A nanobody against an Rrf2 family transcriptional regulator

The starting design was a nanobody (VHH) set against helices and neighbouring loops of its target, an Rrf2 family transcriptional regulator from Planctomycetales. All structures and binding effects described here were computed, and none was measured.

Target sequence: MKLSRAALYGLHCLLQLAENDQQGPVPCRALAERGRMPERFLLQVLRTMVNADLLVSTRGVEGGYRLARPAAEITLLDLVEATEGKLTPEPPDVGNLSPAVSAQITAGLAEAVDAQRRCLAGVTMAELLAAEPEQADQHAVAG

Starting nanobody sequence: EVQLVESGGGVVQPGGSLRLSCVASRINIGREVMAWYRQTPGNQRDWLATIKPDGKTYYADSVKGRFTVSRDNAKNTVYLQMNSLRPEDTALYYCRDNVFDYWGQGTLVTVSS

The predicted pose of the binder on its target:
Amino acid sequence: MKLSRAALYGLHCLLQLAENDQQGPVPCRALAERGRMPERFLLQVLRTMVNADLLVSTRGVEGGYRLARPAAEITLLDLVEATEGKLTPEPPDVGNLSPAVSAQITAGLAEAVDAQRRCLAGVTMAELLAAEPEQADQHAVAG
Amino acid sequence: EVQLVESGGGVVQPGGSLRLSCVASRINIGREVMAWYRQTPGNQRDWLATIKPDGKTYYADSVKGRFTVSRDNAKNTVYLQMNSLRPEDTALYYCRDNVFDYWGQGTLVTVSS
Repeated sequence: MKLSRAALYGLHCLLQLAENDQQGPVPCRALAERGRMPERFLLQVLRTMVNADLLVSTRGVEGGYRLARPAAEITLLDLVEATEGKLTPEPPDVGNLSPAVSAQITAGLAEAVDAQRRCLAGVTMAELLAAEPEQADQHAVAG
Repeated sequence: EVQLVESGGGVVQPGGSLRLSCVASRINIGREVMAWYRQTPGNQRDWLATIKPDGKTYYADSVKGRFTVSRDNAKNTVYLQMNSLRPEDTALYYCRDNVFDYWGQGTLVTVSS
């Protein structure tokens, strides 16, 4: 499985916002600069995530984007389905396969998709944020 | 078909305790990411707690320290232990499978004197 560019940029934004949730909304330009992401493309990704209830937008001088839900609730599955659509199996459409062969292929594809959904649903933004090293170690190394 | 059935709701006084149960059928909850939500009339469902297959749990700030999610894989059941209940905990409580977006019908909890 390979995440799209939209999903990867969306992921980076979710992590930035989860890290700084108490500091207020973050404008698209700031998210784009920190993540080295094209601003115009990122604006499309952010709008998609607002429509999927992962983000809320606010207007004004101090406006921007915030998480719509707690980081402990938001998962990789939520992100993937917001940016790439629902994960569904596609059964074979080849008329020359026997019913028994077609059934085994269909069952295998469904099980693979189910496994993808379980794996992605098990990873929260809060978990990903907690995996980052402590800043004291980063300052000591850079020092 | 997959079914999630919540039970254990009722009327309790402030400061009281309740234990909610969610019994699942046609799905193995030991493989699922399971969650509890609640809803008051006219509002969106609020996430409360999640339990993962590996046993890790996560809680909303509003219930952390008062509510505990757990499960019994042999009974295919997820629990929500609710302690130190307050009138603002009055709501319809739902069990959800977050992997496949299955919801129960809910069980009503009323906290009043």

Residues are numbered sequentially along each chain, not by an antibody scheme. In the binder's CDR1, Arg31 lay against the target's Arg118, Glu32 formed a salt bridge with that same arginine, and Val33 rested on the target's Ala121. In CDR2, Lys52 and Lys56 paired with the target's Glu127, Lys52 also hydrogen-bonded to the target's backbone at Gly122, and Tyr58 met the target's Ala72 and Glu127.

From CDR3, Val99 and Phe100 covered the target helix bearing Asp114, Arg117, Arg118 and Ala121. The framework took part as well: Trp47 lay over the target's loop residues Pro70, Ala72 and Glu73, and Tyr37 hydrogen-bonded to that glutamate. Each design below was made from the best one so far, called the baseline, and compared with it.

1. Arg31Glu reversed the charge of a CDR1 residue that lay against the target's Arg118, positive beside positive. The swap left the binder's predicted hold on the target about as it was, and the starting design remained the baseline. The glutamate formed a salt bridge with Arg118, while the binder's Lys56 lost its bridge to the target's Glu127. Turning an apparent repulsion into an attraction thus brought no clear net benefit.

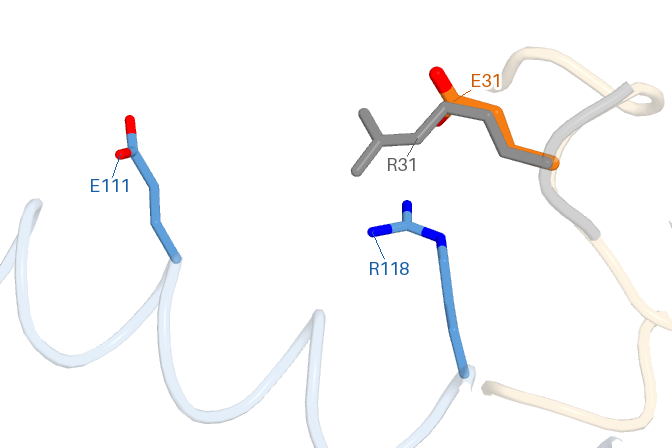
Arg31Glu near the target's Glu111 and Arg118, with the old side chain in gray, the new one in orange and target residues in blue. The close-ups each come from a single predicted structure, whose polar contacts are dashed; the text counts only contacts that most of the models share.

2. Tyr58Met replaced the CDR2 tyrosine that rested on the target's Ala72 and Glu127 and hydrogen-bonded to the latter. The swap was expected to strengthen the complex, and it entered the baseline. Methionine kept only the contact with Ala72, and the bridge from the binder's Lys56 to Glu127 also disappeared. These losses did not explain the gain, although a slimmer side chain may have fitted more easily than the rigid ring.

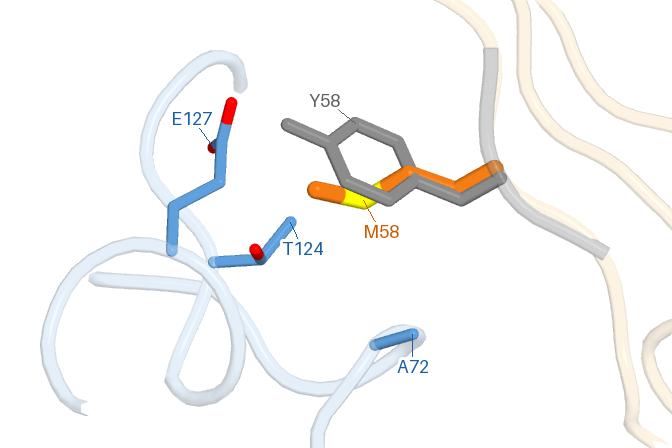
Tyr58Met with the target's Ala72, Thr124 and Glu127.

3. Glu32Asp shortened the acidic CDR1 side chain that paired with the target's Arg118. In terms of predicted binding, this was an improvement over the baseline, and it was carried forward. Aspartate made the same salt bridge. With one methylene fewer, it perhaps gave up less freedom of motion on binding, or better suited the distance between the loop and the target helix.

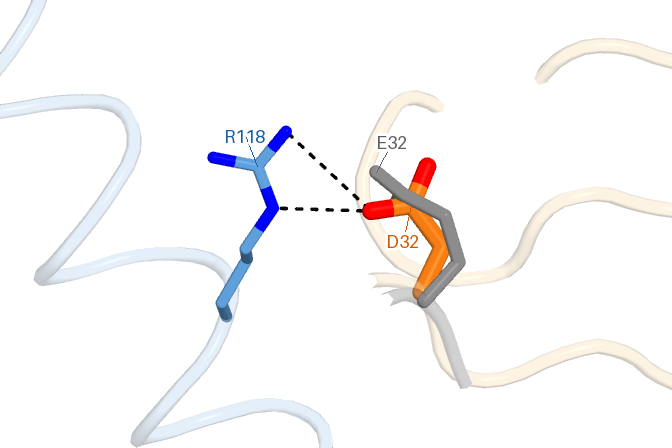
Glu32Asp beside the target's Arg118.

4. Asn98Lys put a long, positive side chain in CDR3, where asparagine had only grazed the target's Leu77 and Ala121. After the swap, the binder was predicted to bind more tightly, and this design became the baseline. Lysine reached the target's Glu73, forming a salt bridge with its side chain and a hydrogen bond to its backbone. The binder's Arg96 now paired with Glu73 too. Either the charge or the greater reach could have helped, and this design alone could not separate them.

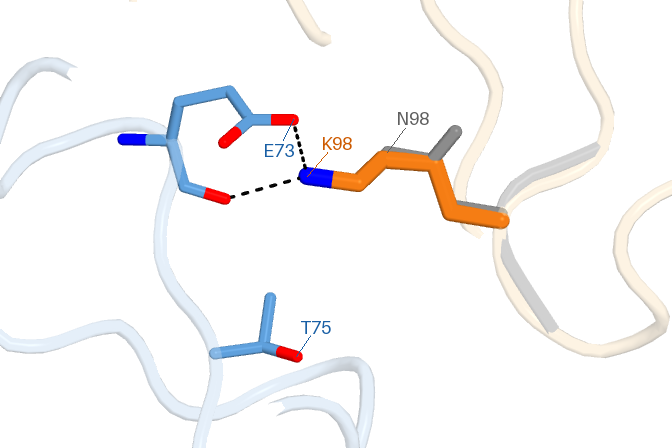
Asn98Lys with the target's Glu73 and Thr75.

5. Val99Tyr placed an aromatic ring in CDR3, where valine sat against the target's Arg117 and Arg118 and hydrogen-bonded to Arg117 through its own backbone. The swap left the modelled hold far looser, and valine was retained. No reliable binding arrangement emerged, so the new contacts could not be read. A plausible inference was that the ring needed more room than the face of the helix allowed.

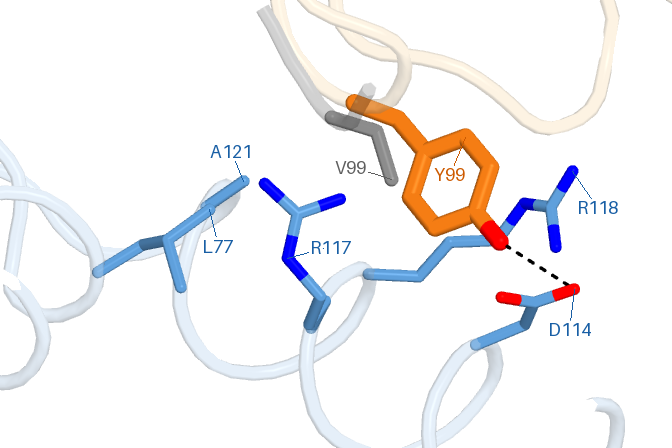
Val99Tyr with the target's Leu77, Asp114, Arg117, Arg118 and Ala121.

6. Phe100Trp enlarged the CDR3 ring that lay across the target's Asp114, Arg117 and Arg118. The complex was expected to be about as stable as before, and the swap was not adopted. Tryptophan rested on the target's Val113, Asp114 and Arg117 and hydrogen-bonded to Asp114, while the binder's Lys52 settled against the target's Gly122. The larger ring seemed to trade one patch of helix for another of similar worth.

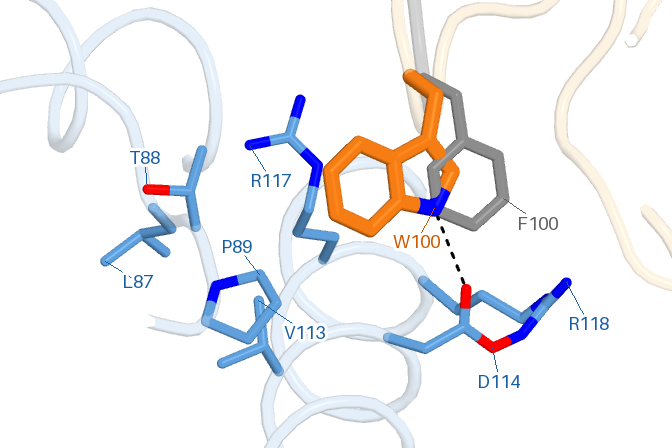
Phe100Trp among target residues including Val113, Asp114, Arg117 and Arg118.

7. Met58Thr shortened the CDR2 methionine, which in the current baseline leaned on the target's Thr124. For computed binding this was neither a gain nor a loss, and methionine stayed. Threonine made no lasting contact with the target, though the binder's Lys52 again closed on the target's Gly122. This suggested that the earlier gain at position 58 owed more to removing tyrosine than to any contact made by methionine.

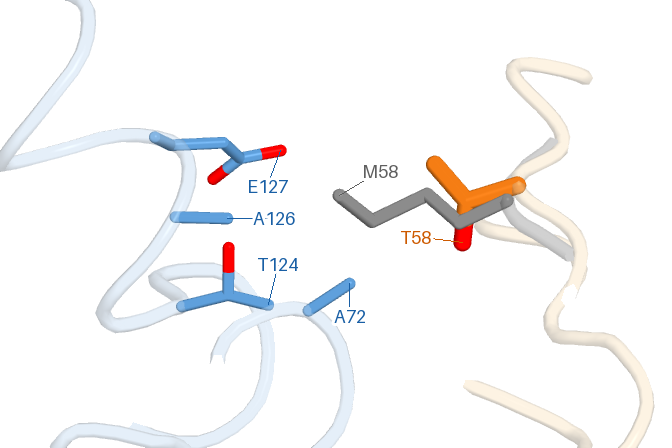
Met58Thr with the target's Ala72, Thr124, Ala126 and Glu127.

8. Arg31Gly removed the CDR1 side chain that lay against the like-charged Arg118 of the target. Afterwards the binder was predicted to bind much as before, and the baseline was unchanged. Glycine scarcely reached Arg118. Either the lost packing and the relieved repulsion cancelled, or neither had mattered much.

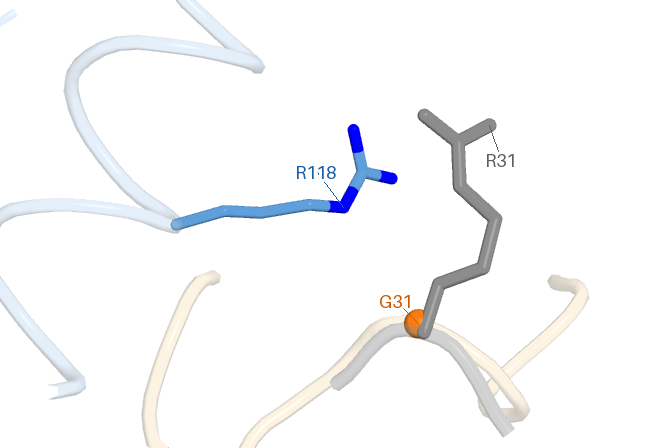
Arg31Gly beside the target's Arg118.

9. Arg96Asp reversed the charge of the CDR3 arginine that formed a salt bridge with the target's Glu73. The swap loosened the predicted hold relative to the baseline and was dropped. Aspartate found no stable partner on the target, and the binder's Lys98 also lost its bridge to Glu73. A negative charge was probably unwelcome near that glutamate, and it may have drawn the lysine away.

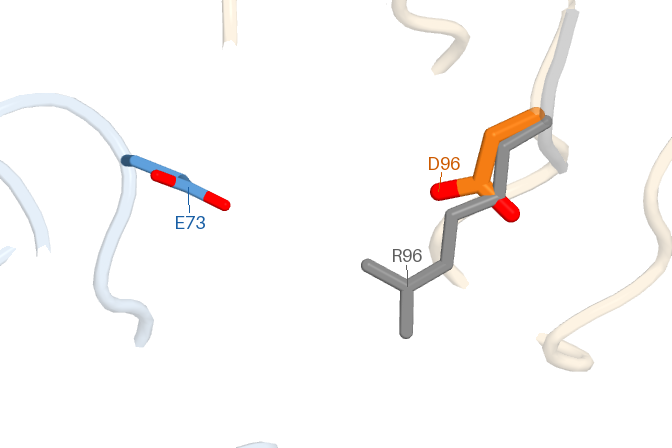
Arg96Asp with the target's Glu73.

10. Arg31Tyr offered an uncharged ring in place of the binder arginine that flanked the target's Arg118. It was expected to leave the strength of the complex essentially unchanged, and it was not kept. Tyrosine lay against Arg118 without the opposing charge. Aromatic rings often pair well with arginine, but here the contact appeared to add little.

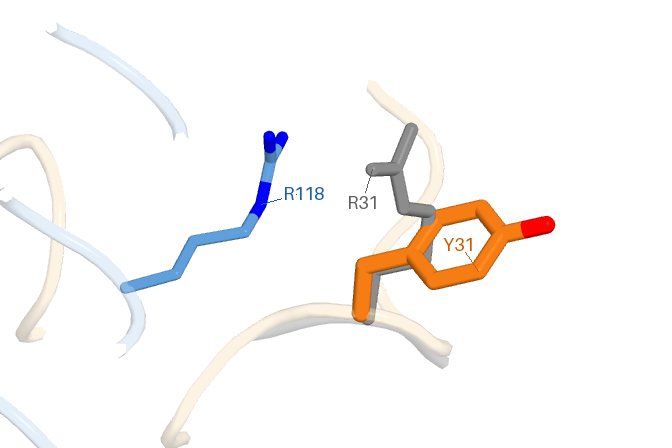
Arg31Tyr beside the target's Arg118.

11. Arg31Lys kept the binder's positive charge but changed the group carrying it, at the same contact with the target's Arg118. In terms of predicted binding, the design was level with the baseline, which stood. Lysine still touched Arg118, although the charges were no longer close. Acidic, basic, aromatic and minimal residues had now all fared alike, suggesting that position 31 contributed little.

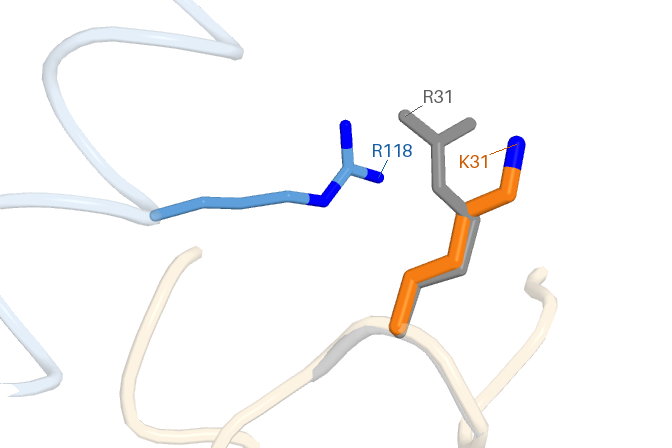
Arg31Lys beside the target's Arg118.

12. Asp32Asn neutralized the CDR1 aspartate that paired with the target's Arg118, while preserving its size. After the swap, the modelled binder held about as well as before, and aspartate remained in the baseline. A hydrogen bond to Arg118 replaced the salt bridge. Since both short residues served and the longer glutamate had done less well, length seemed to matter more here than charge.

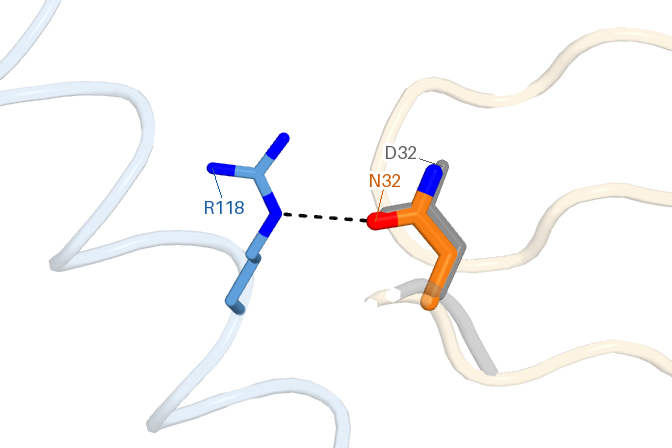
Asp32Asn beside the target's Arg118.

13. Lys98Arg exchanged the CDR3 lysine that engaged both the side chain and the backbone of the target's Glu73. This left the computed hold much as it was, so lysine stayed. Arginine kept the backbone hydrogen bond but formed its salt bridge with the target's Asp78, coming close to the target's positive Arg69 as it did so. The new mix of attraction and repulsion was apparently worth about as much as the old pairing.

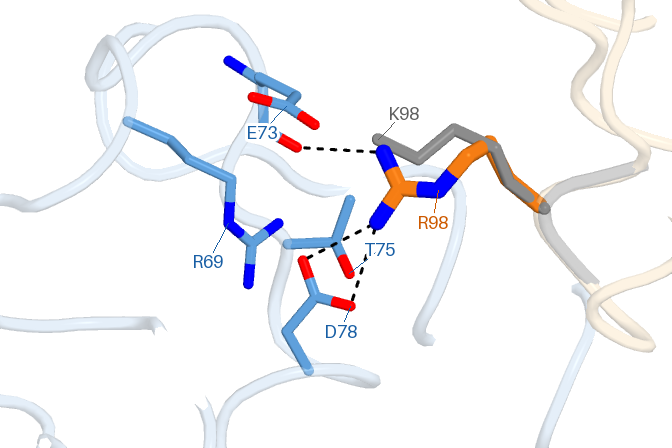
Lys98Arg with the target's Arg69, Glu73, Thr75 and Asp78.

14. Val99Arg introduced a long, charged side chain where the binder's valine nestled against the target's Arg117 and Arg118. It was expected to weaken the complex greatly and was discarded. The arginine kept those contacts and the backbone hydrogen bond, and even paired with the target's Asp114, but its charge lay near Arg118. The binder's Val33 came off the target's Ala121, its Phe100 came off Asp114 and Arg117, and its Lys98 approached the target's Arg69. The new salt bridge evidently could not pay for the disturbed packing around it.

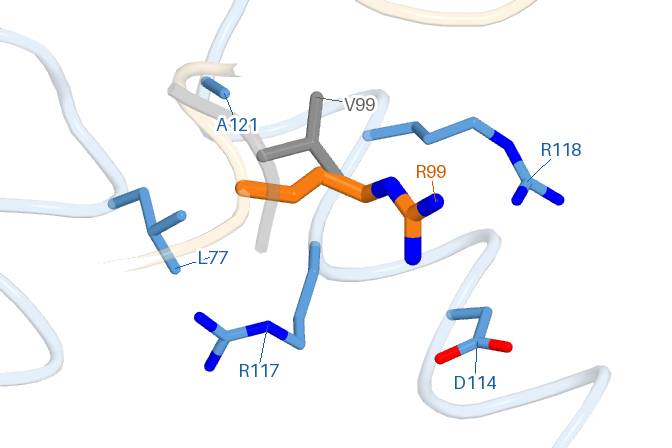
Val99Arg with the target's Leu77, Asp114, Arg117, Arg118 and Ala121.

15. Lys98Met replaced the binder lysine bonded to the target's Glu73 with an uncharged chain of similar length. For predicted binding it was neither an advance nor a setback, and the baseline kept lysine. Methionine only brushed the target's Glu73, Thr75, Leu77 and Ala121, and the binder's Arg96 lost its bridge to Glu73. The salt bridges therefore seemed dispensable. What lysine, arginine and methionine shared over asparagine was a long, flexible chain, though the contacts did not show why that should help.

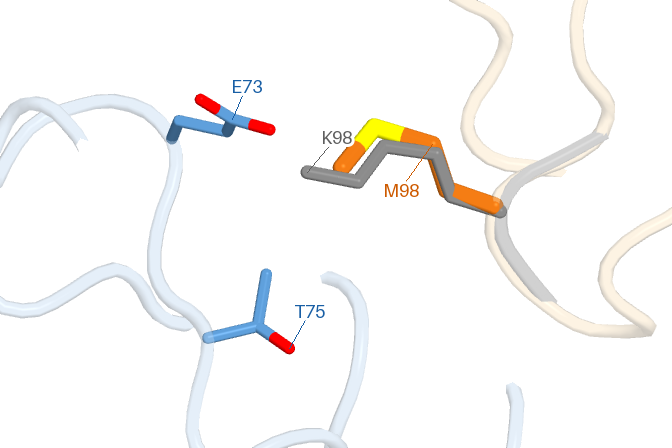
Lys98Met with the target's Glu73 and Thr75.

16. Val99Pro put a compact, cyclic residue at the CDR3 position that met the target's Arg117 and Arg118. After the swap, the binder was expected to bind about as before, and valine was kept. Proline preserved both contacts and the backbone hydrogen bond to Arg117. It also touched the target's Ala121, which the binder's Val33 released. Being close to valine in size, it probably fitted the same space.

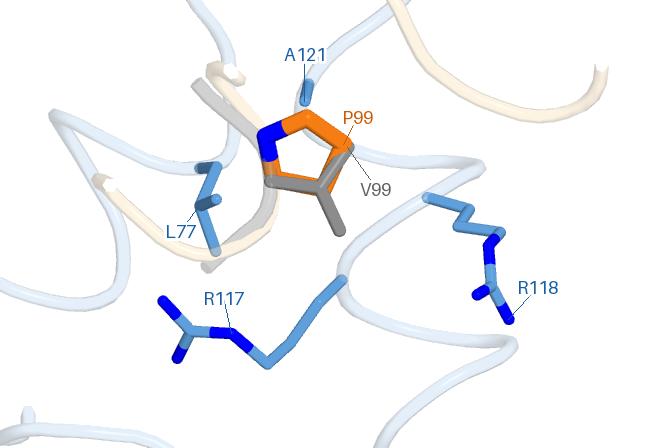
Val99Pro with the target's Leu77, Arg117, Arg118 and Ala121.

17. Val99Trp set the largest aromatic side chain in place of the binder valine lying on the target's Arg117 and Arg118. It left the predicted hold far looser than the baseline's and was not carried forward. As with tyrosine, the binder could not be placed on the target with any certainty. Excess bulk was again the likely cause.

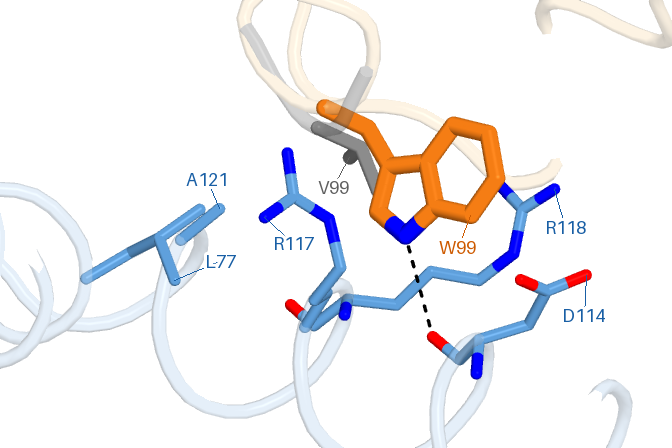
Val99Trp with the target's Leu77, Asp114, Arg117, Arg118 and Ala121.

18. Val99Ile added a single methylene to the same binder valine, at its contact with the target's Arg117 and Arg118. The swap was expected to weaken the complex, and the baseline stood. Isoleucine made the same contacts, including the backbone hydrogen bond, so these did not account for the loss. Taken with the other swaps at this position, the result suggested that even a little extra volume was hard to accommodate.

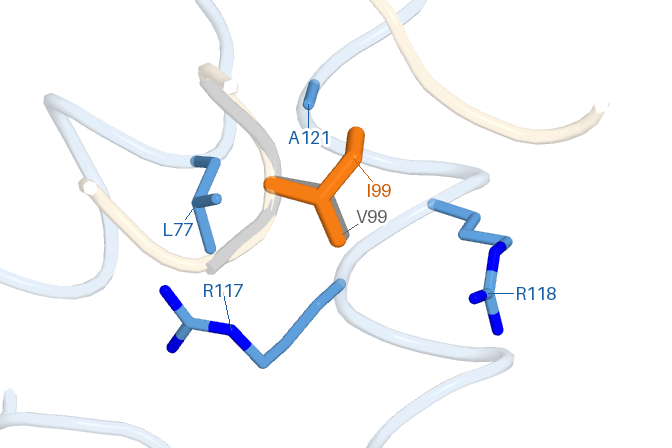
Val99Ile with the target's Leu77, Arg117, Arg118 and Ala121.

The best design overall was the fourth, carrying Glu32Asp/Tyr58Met/Asn98Lys. It was predicted to bind far better than the starting nanobody, and its interface was modelled with confidence.

Final sequence: EVQLVESGGGVVQPGGSLRLSCVASRINIGRDVMAWYRQTPGNQRDWLATIKPDGKTMYADSVKGRFTVSRDNAKNTVYLQMNSLRPEDTALYYCRDKVFDYWGQGTLVTVSS

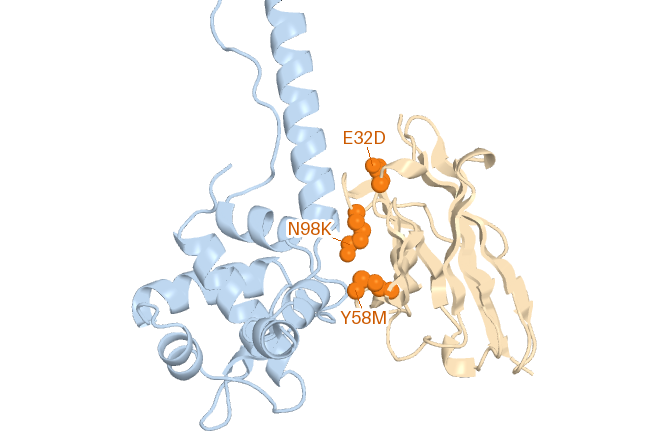
The whole final complex, with the target in pale blue, the binder in pale orange and the side chains changed by Glu32Asp/Tyr58Met/Asn98Lys as orange spheres.

The predictions favored a binder that fitted closely against the target helix from Asp114 to Ala121. Binder position 99 was the most demanding and called for a compact residue, valine or proline, with its backbone hydrogen-bonded to the target's Arg117. Next to it, phenylalanine and tryptophan served about equally at position 100. Binder position 32 did best with a short polar partner for the target's Arg118, either aspartate or asparagine, whereas position 31 accepted every residue tried.

Around the target loop bearing Glu73, the predictions favored a long side chain at binder position 98, positive or neutral, and arginine over aspartate at 96. Methionine or threonine suited binder position 58. The binder's Tyr37 and Trp47 on that loop, Val33 on the helix and Lys52 at the target's Glu127 completed the interface, but they were never varied, so their preferences remained unknown. The things to avoid, by these predictions, were tyrosine at 58, the longer glutamate at 32, the short asparagine at 98, a negative charge at 96 and, above all, anything larger than valine at 99.